An exposed strand edge beside a helix poses a double chemical problem: a binder must satisfy backbone hydrogen-bonding groups while fitting a surface that mixes nonpolar and charged side chains. The bacterial lysine N-acyltransferase MbtK presents such a site. All structures and binding outcomes here are computed predictions, not assay results.

Target sequence: MTAIALRRLTRSDLPLLSGWLRLPHVARWWNEDAAPAAVEARYGPSIDGSDPTEVFLILHGGRPVGFLQRYAFGDEPDYRAELEPVVHVSATDHSLDYFVGEPDALRRGVASGAVMLAVADLWREQPEAEHVVVPVHADNLASRRVLERAGFRLVAEGELEPDNPSDDRRHVVFRIDRHATSSTSDRNGRIAL

Starting minibinder, 63 residues: MYSEEDSERLAEAIRALLGGDPEEQRVVASYRDSEGRRVFDYASGARLIIDRDENEIELSIPD

The binder meets the site with its first helix and fourth strand. Substitutions always refer to the binder, and each mutant is built from and compared with the baseline, the best design so far.

## Mutant 1

What do A16W and E54V do? Helix residue Ala16 makes a backbone hydrogen bond to target Arg187, and loop residue Glu54 grazes target Arg7.

Prediction: The pair is predicted to diminish binding. Neither new residue keeps a consistent contact, and binder Ile61 leaves target Leu193. Either substitution could be responsible.

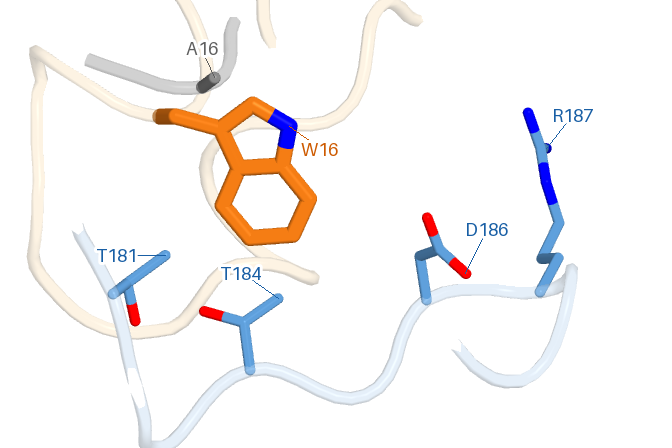
A16W near target Asp186 and Arg187, with the old side chain gray, the new one orange and target residues blue. Only one of the repeated predictions is pictured each time, with dashes for its possible hydrogen bonds; the description keeps to bonds found in a majority of the models.

## Mutant 2

What follows from R9A and I61L? Helix residue Arg9 brushes target Arg124, while strand residue Ile61 pairs backbones with target Thr2 and touches Leu193.

Prediction: Diminished binding is expected. Ala9 meets target Arg124 and binder Leu18 gains target Met116, but Leu61 only skims target Met1. The lost strand pairing may outweigh the gains.

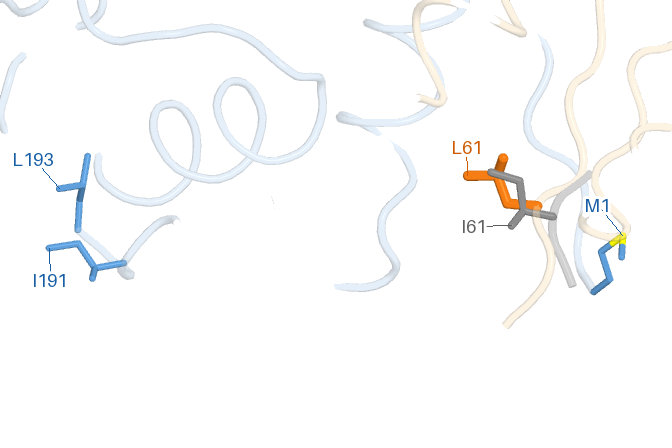
I61L with target Met1, Ile191 and Leu193.

## Mutant 3

How does I14L fare, given that helix residue Ile14 rests against target Ala120?

Prediction: It is predicted to boost binding greatly and becomes the baseline. Leu14 still meets Ala120, and binder Ser60 loses target Ala3, so the contacts do not explain the gain. Leucine, which branches farther from the backbone, may suit the helix better.

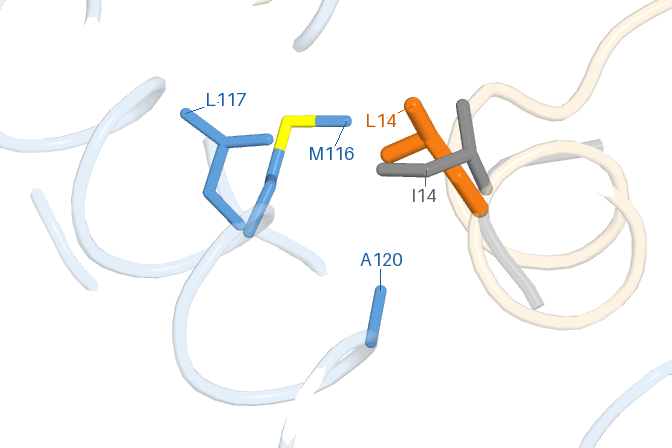
I14L with target Met116, Leu117 and Ala120.

## Mutant 4

What about I57M? Strand residue Ile57 pairs backbones with target Leu6 and lies against Leu117 and Asp121.

Prediction: Binding is predicted to diminish, although Met57 keeps these contacts and adds packing against target Leu6. Flexible methionine may support the strand less well than beta-branched isoleucine.

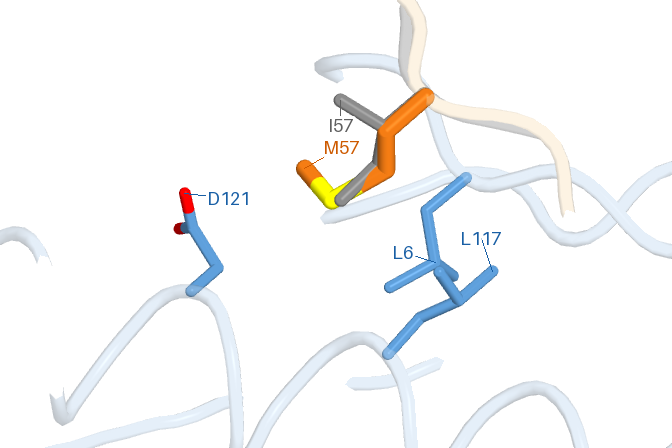
I57M with target Leu6, Leu117 and Asp121.

## Mutant 5

What happens with R9Q and S60Q? Arg9 now leans on target Arg124, and strand residue Ser60 on target Met1.

Prediction: Together they are predicted to boost binding, and both join the baseline. Gln9 retains Arg124, Gln60 reaches target Ala3 as well as Met1, and binder Pro62 loses Met1. The longer reach or reduced charge repulsion near Arg124 could help.

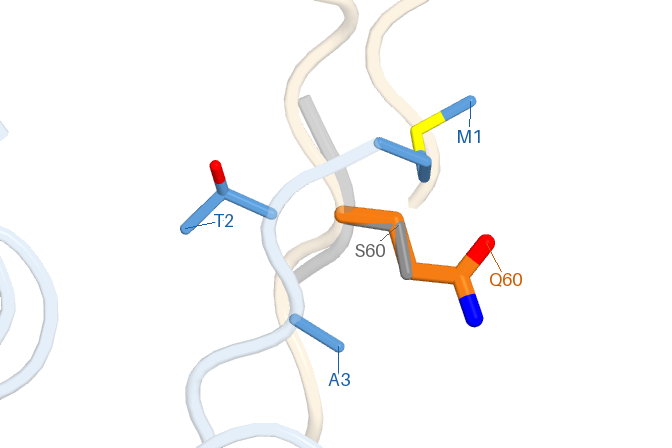
S60Q with target Met1, Thr2 and Ala3.

## Mutant 6

Do E54R and Q60E matter? Glu54 grazes target Arg7, and Gln60 covers target Met1 and Ala3.

Prediction: Computed binding is essentially unchanged, so the baseline stays. The contacts persist despite the altered charges.

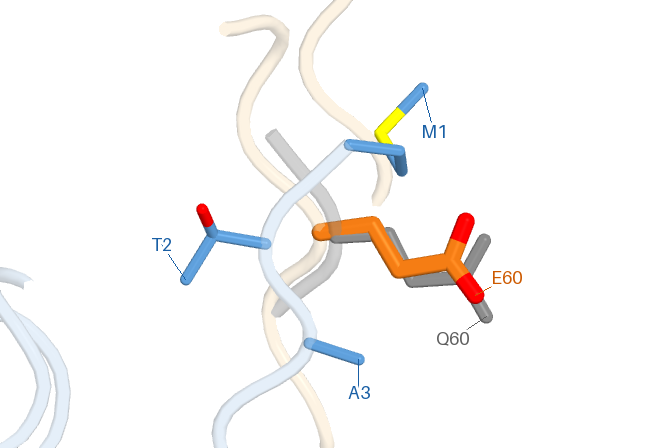
Q60E with target Met1, Thr2 and Ala3.

## Mutant 7

What does L59Q do? Strand residue Leu59 pairs backbones with target Ile4 and presses against Leu117.

Prediction: It is predicted to diminish binding sharply, and the binder can no longer be placed reliably. A polar amide probably cannot replace leucine against this nonpolar patch.

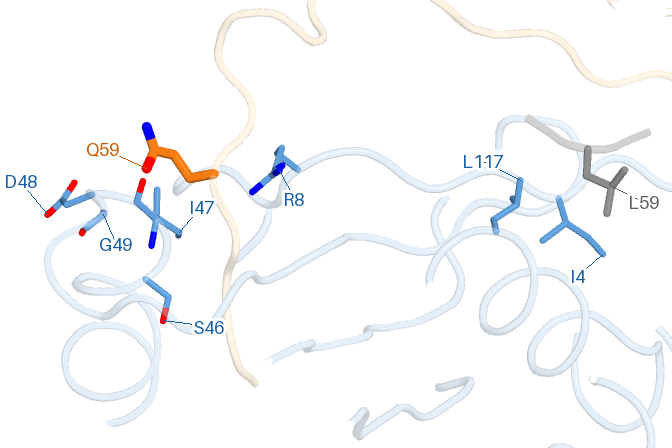
L59Q laid onto the earlier design's pose, with target Ile4 and Leu117.

## Mutant 8

How do the loop substitutions Q25N and E54R fare? Gln25 has no lasting target partner, and Glu54 brushes target Arg7.

Prediction: Modelled binding holds level, and neither is kept. Asn25 stays unengaged, and Arg54 remains at the fringe of Arg7.

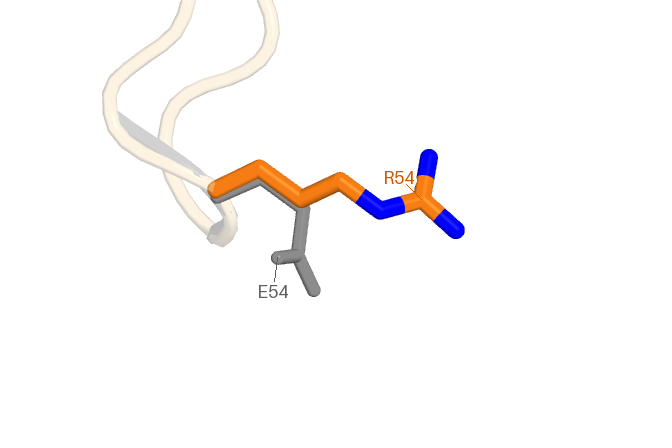
E54R, with no target residue close enough to be drawn.

## Mutant 9

What comes of A13K and Q25T? Helix residue Ala13 touches target Ala120 and Trp123, while Gln25 is unengaged.

Prediction: Little change in binding is predicted, and the baseline stands. Thr25 finds no partner. Lys13 adds contact with target Arg124 but approaches the like charge of Arg178, effects that may cancel.

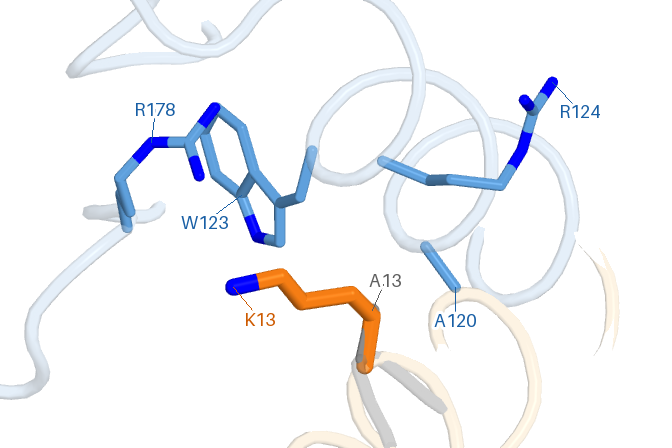
A13K with target Ala120, Trp123, Arg124 and Arg178.

## Mutant 10

What if Q25Y accompanies Q60E? Of the old residues, only Gln60 engages the target, at Met1 and Ala3.

Prediction: This pair is predicted to diminish binding greatly. The contacts do not explain it: Tyr25 is unengaged, Glu60 keeps its partners, binder Leu14 gains target Leu117, and binder Asn55 pairs backbones with target Arg8. Since mutant 6 tolerates Q60E, suspicion falls on Tyr25 or the combination.

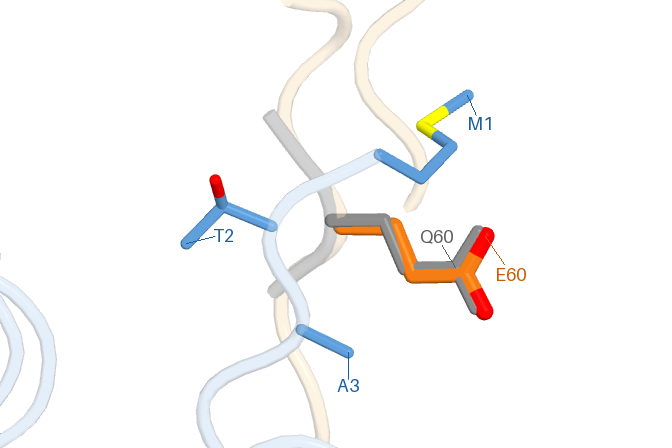
Q60E with target Met1, Thr2 and Ala3.

## Mutant 11

What do Y2K and P62V do near the binder's ends? Tyr2 hydrogen-bonds to target Asp121 and lies against Arg124, while Pro62 skims target Met1.

Prediction: They are expected to diminish binding. Val62 still skims Met1, but Lys2 disengages and binder Asp6 loses its salt bridge to target Arg124. Those losses are the likelier cause.

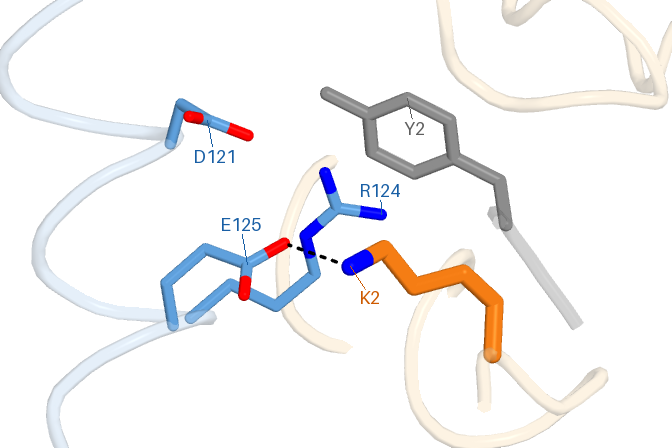
Y2K with target Asp121, Arg124 and Glu125.

## Mutant 12

What about Q9E with G19Q? Gln9 touches target Arg124, and loop residue Gly19 has no regular partner.

Prediction: Computed binding stays about the same, and neither is adopted. Glu9 keeps Arg124 with no evident reward for its opposite charge, and Gln19 merely brushes target Arg149 and Gly151.

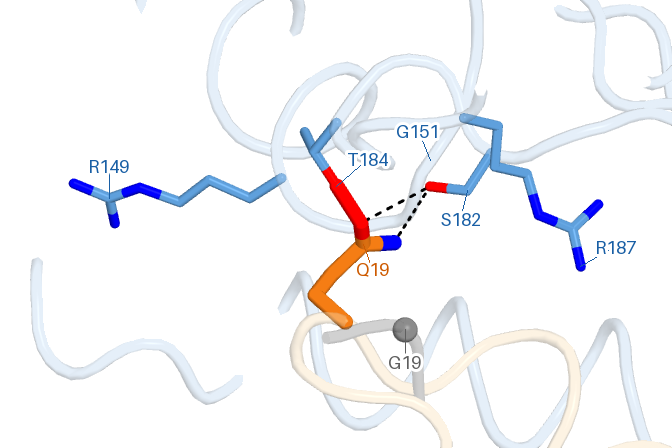
G19Q with target Arg149 and Gly151.

## Mutant 13

How do M1G and I57G fare? Binder Met1 is unengaged, whereas Ile57 contacts target Leu6, Leu117 and Asp121.

Prediction: Binding is predicted to diminish steeply, leaving no dependable bound arrangement. Glycine at 57 probably removes packing and loosens the strand, though its effect is not isolated.

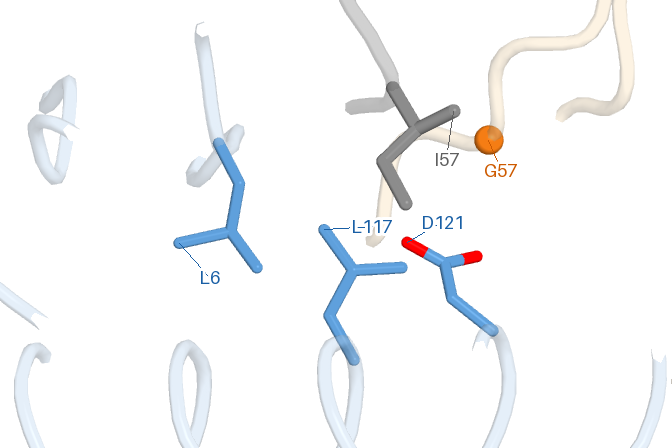
I57G with target Leu6, Leu117 and Asp121.

## Mutant 14

What follows from L10Q and G45F? Helix residue Leu10 sits against target Ala120 and Asp121, and Gly45, in the third strand, grazes target Met1.

Prediction: Greatly diminished binding is predicted, and the binder's placement becomes uncertain. Gln10 may spoil nonpolar packing, or bulky Phe45 may strain the fold.

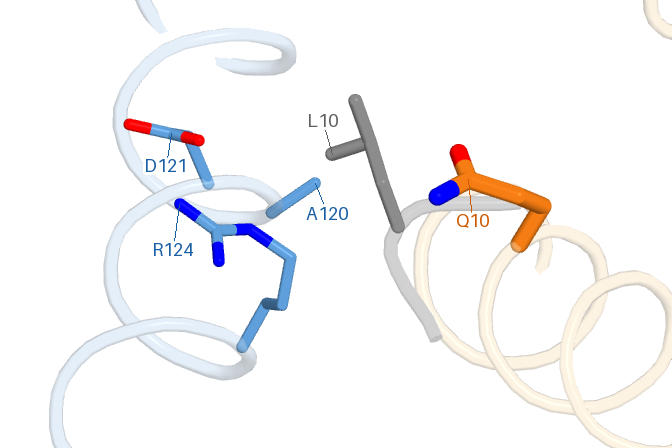
L10Q laid onto the earlier design's pose, with target Ala120, Asp121 and Arg124.

## Mutant 15

What happens with Y2Q and L10I? Tyr2 engages target Asp121 and Arg124, and Leu10 meets target Ala120 and Asp121.

Prediction: The two are predicted to diminish binding. Gln2 disengages and Ile10 shifts to Arg124, although binder Asn55 gains a backbone bond to target Arg8. Lost contact around Asp121 is a plausible cause.

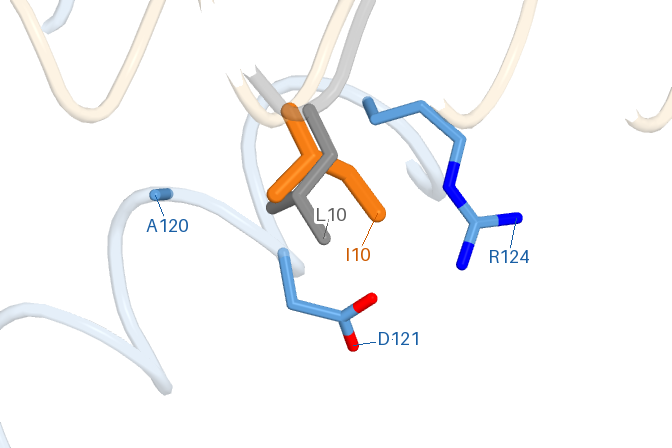
L10I with target Ala120, Asp121 and Arg124.

## Mutant 16

What do Q9A and N55L bring? Gln9 touches target Arg124, and strand residue Asn55 lightly meets target Leu6, Arg7 and Arg8.

Prediction: Binding is expected to diminish. Ala9 keeps Arg124, Leu55 pairs backbones with target Leu6 and contacts Leu117 and Asp121, and binder Gln60 loses target Ala3. Leu55's partners belong to binder Ile57 in the baseline, suggesting that the strand slips out of register.

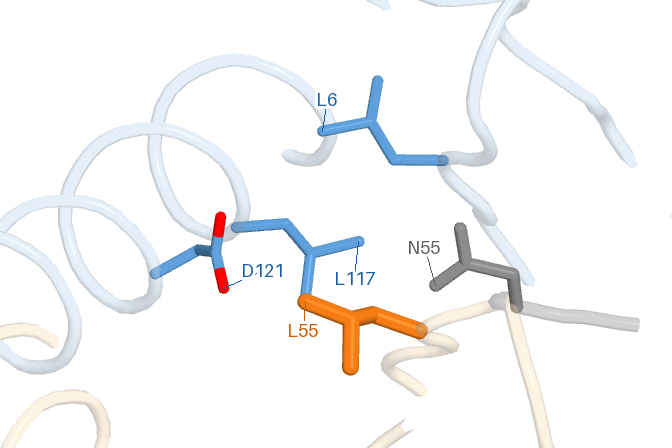
N55L with the old binder laid onto the new pose, beside target Leu6, Leu117 and Asp121.

## Mutant 17

How do A16P and E54R fare? Ala16 has no persistent contact in this baseline, and Glu54 grazes target Arg7.

Prediction: They are predicted to boost binding, and both enter the baseline. Pro16 settles against target His179, while Arg54 still only grazes Arg7. Proline is the likelier contributor, since mutants 6 and 8 carry E54R without a gain.

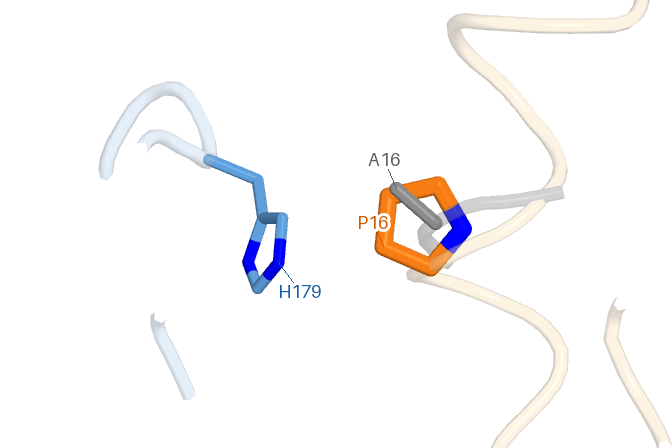
A16P with target His179.

## Mutant 18

What comes of Y2W and Q9R? Both old residues touch target Arg124, and Tyr2 also hydrogen-bonds to target Asp121.

Prediction: Modelled binding scarcely moves, so the baseline stays. Both new residues keep Arg124, though the hydrogen bond disappears and binder Asp6 loses its packing against Arg124. An aromatic ring at position 2 may matter more than the hydroxyl.

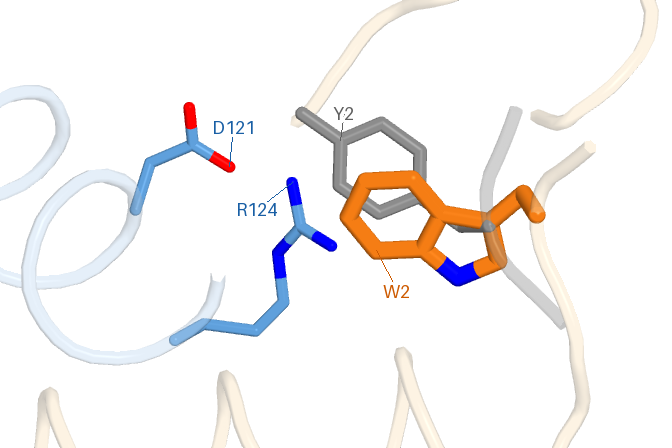
Y2W with target Asp121 and Arg124.

## The resulting design

The best design is mutant 17, carrying R9Q, I14L, A16P, E54R and S60Q. Together they are predicted to boost binding greatly over the start, with a confidently modelled interface.

Final sequence: MYSEEDSEQLAEALRPLLGGDPEEQRVVASYRDSEGRRVFDYASGARLIIDRDRNEIELQIPD

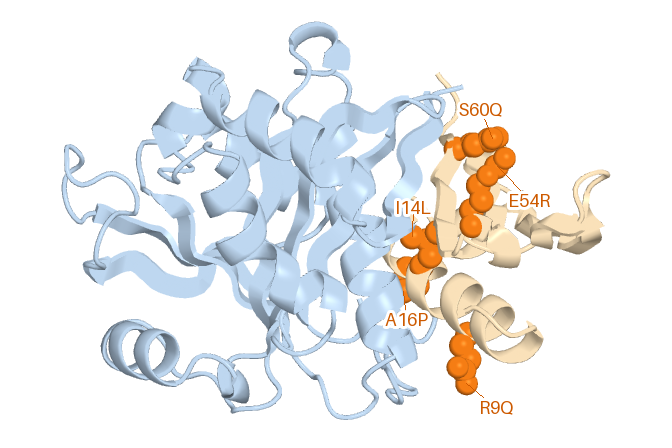
The final complex, with the target pale blue, the binder pale orange and side chains that differ from the start as orange spheres.

## What does this target want?

The predictions favor a binder strand whose Ile57, Leu59 and Ile61 pair with the backbone of target Leu6, Ile4 and Thr2, with the first two also laying branched nonpolar side chains against target Leu117. On the binder helix, they favor leucines at 10, 14 and 17 around target Met116 and Ala120, and probably proline at 16 against target His179. Near target Arg124, they favor an aromatic residue at binder position 2 alongside the salt-bridging Asp6. Glutamines at binder positions 9 and 60 help as a pair, although 9 and 54 tolerate either charge.

They disfavor glutamine at binder position 59 and methionine at 57. Paired substitutions add less certain warnings against glycine at 57, replacing Leu10 or Ile61, losing the ring at 2, leucine at 55, and bulky aromatics at 16, 25 or 45.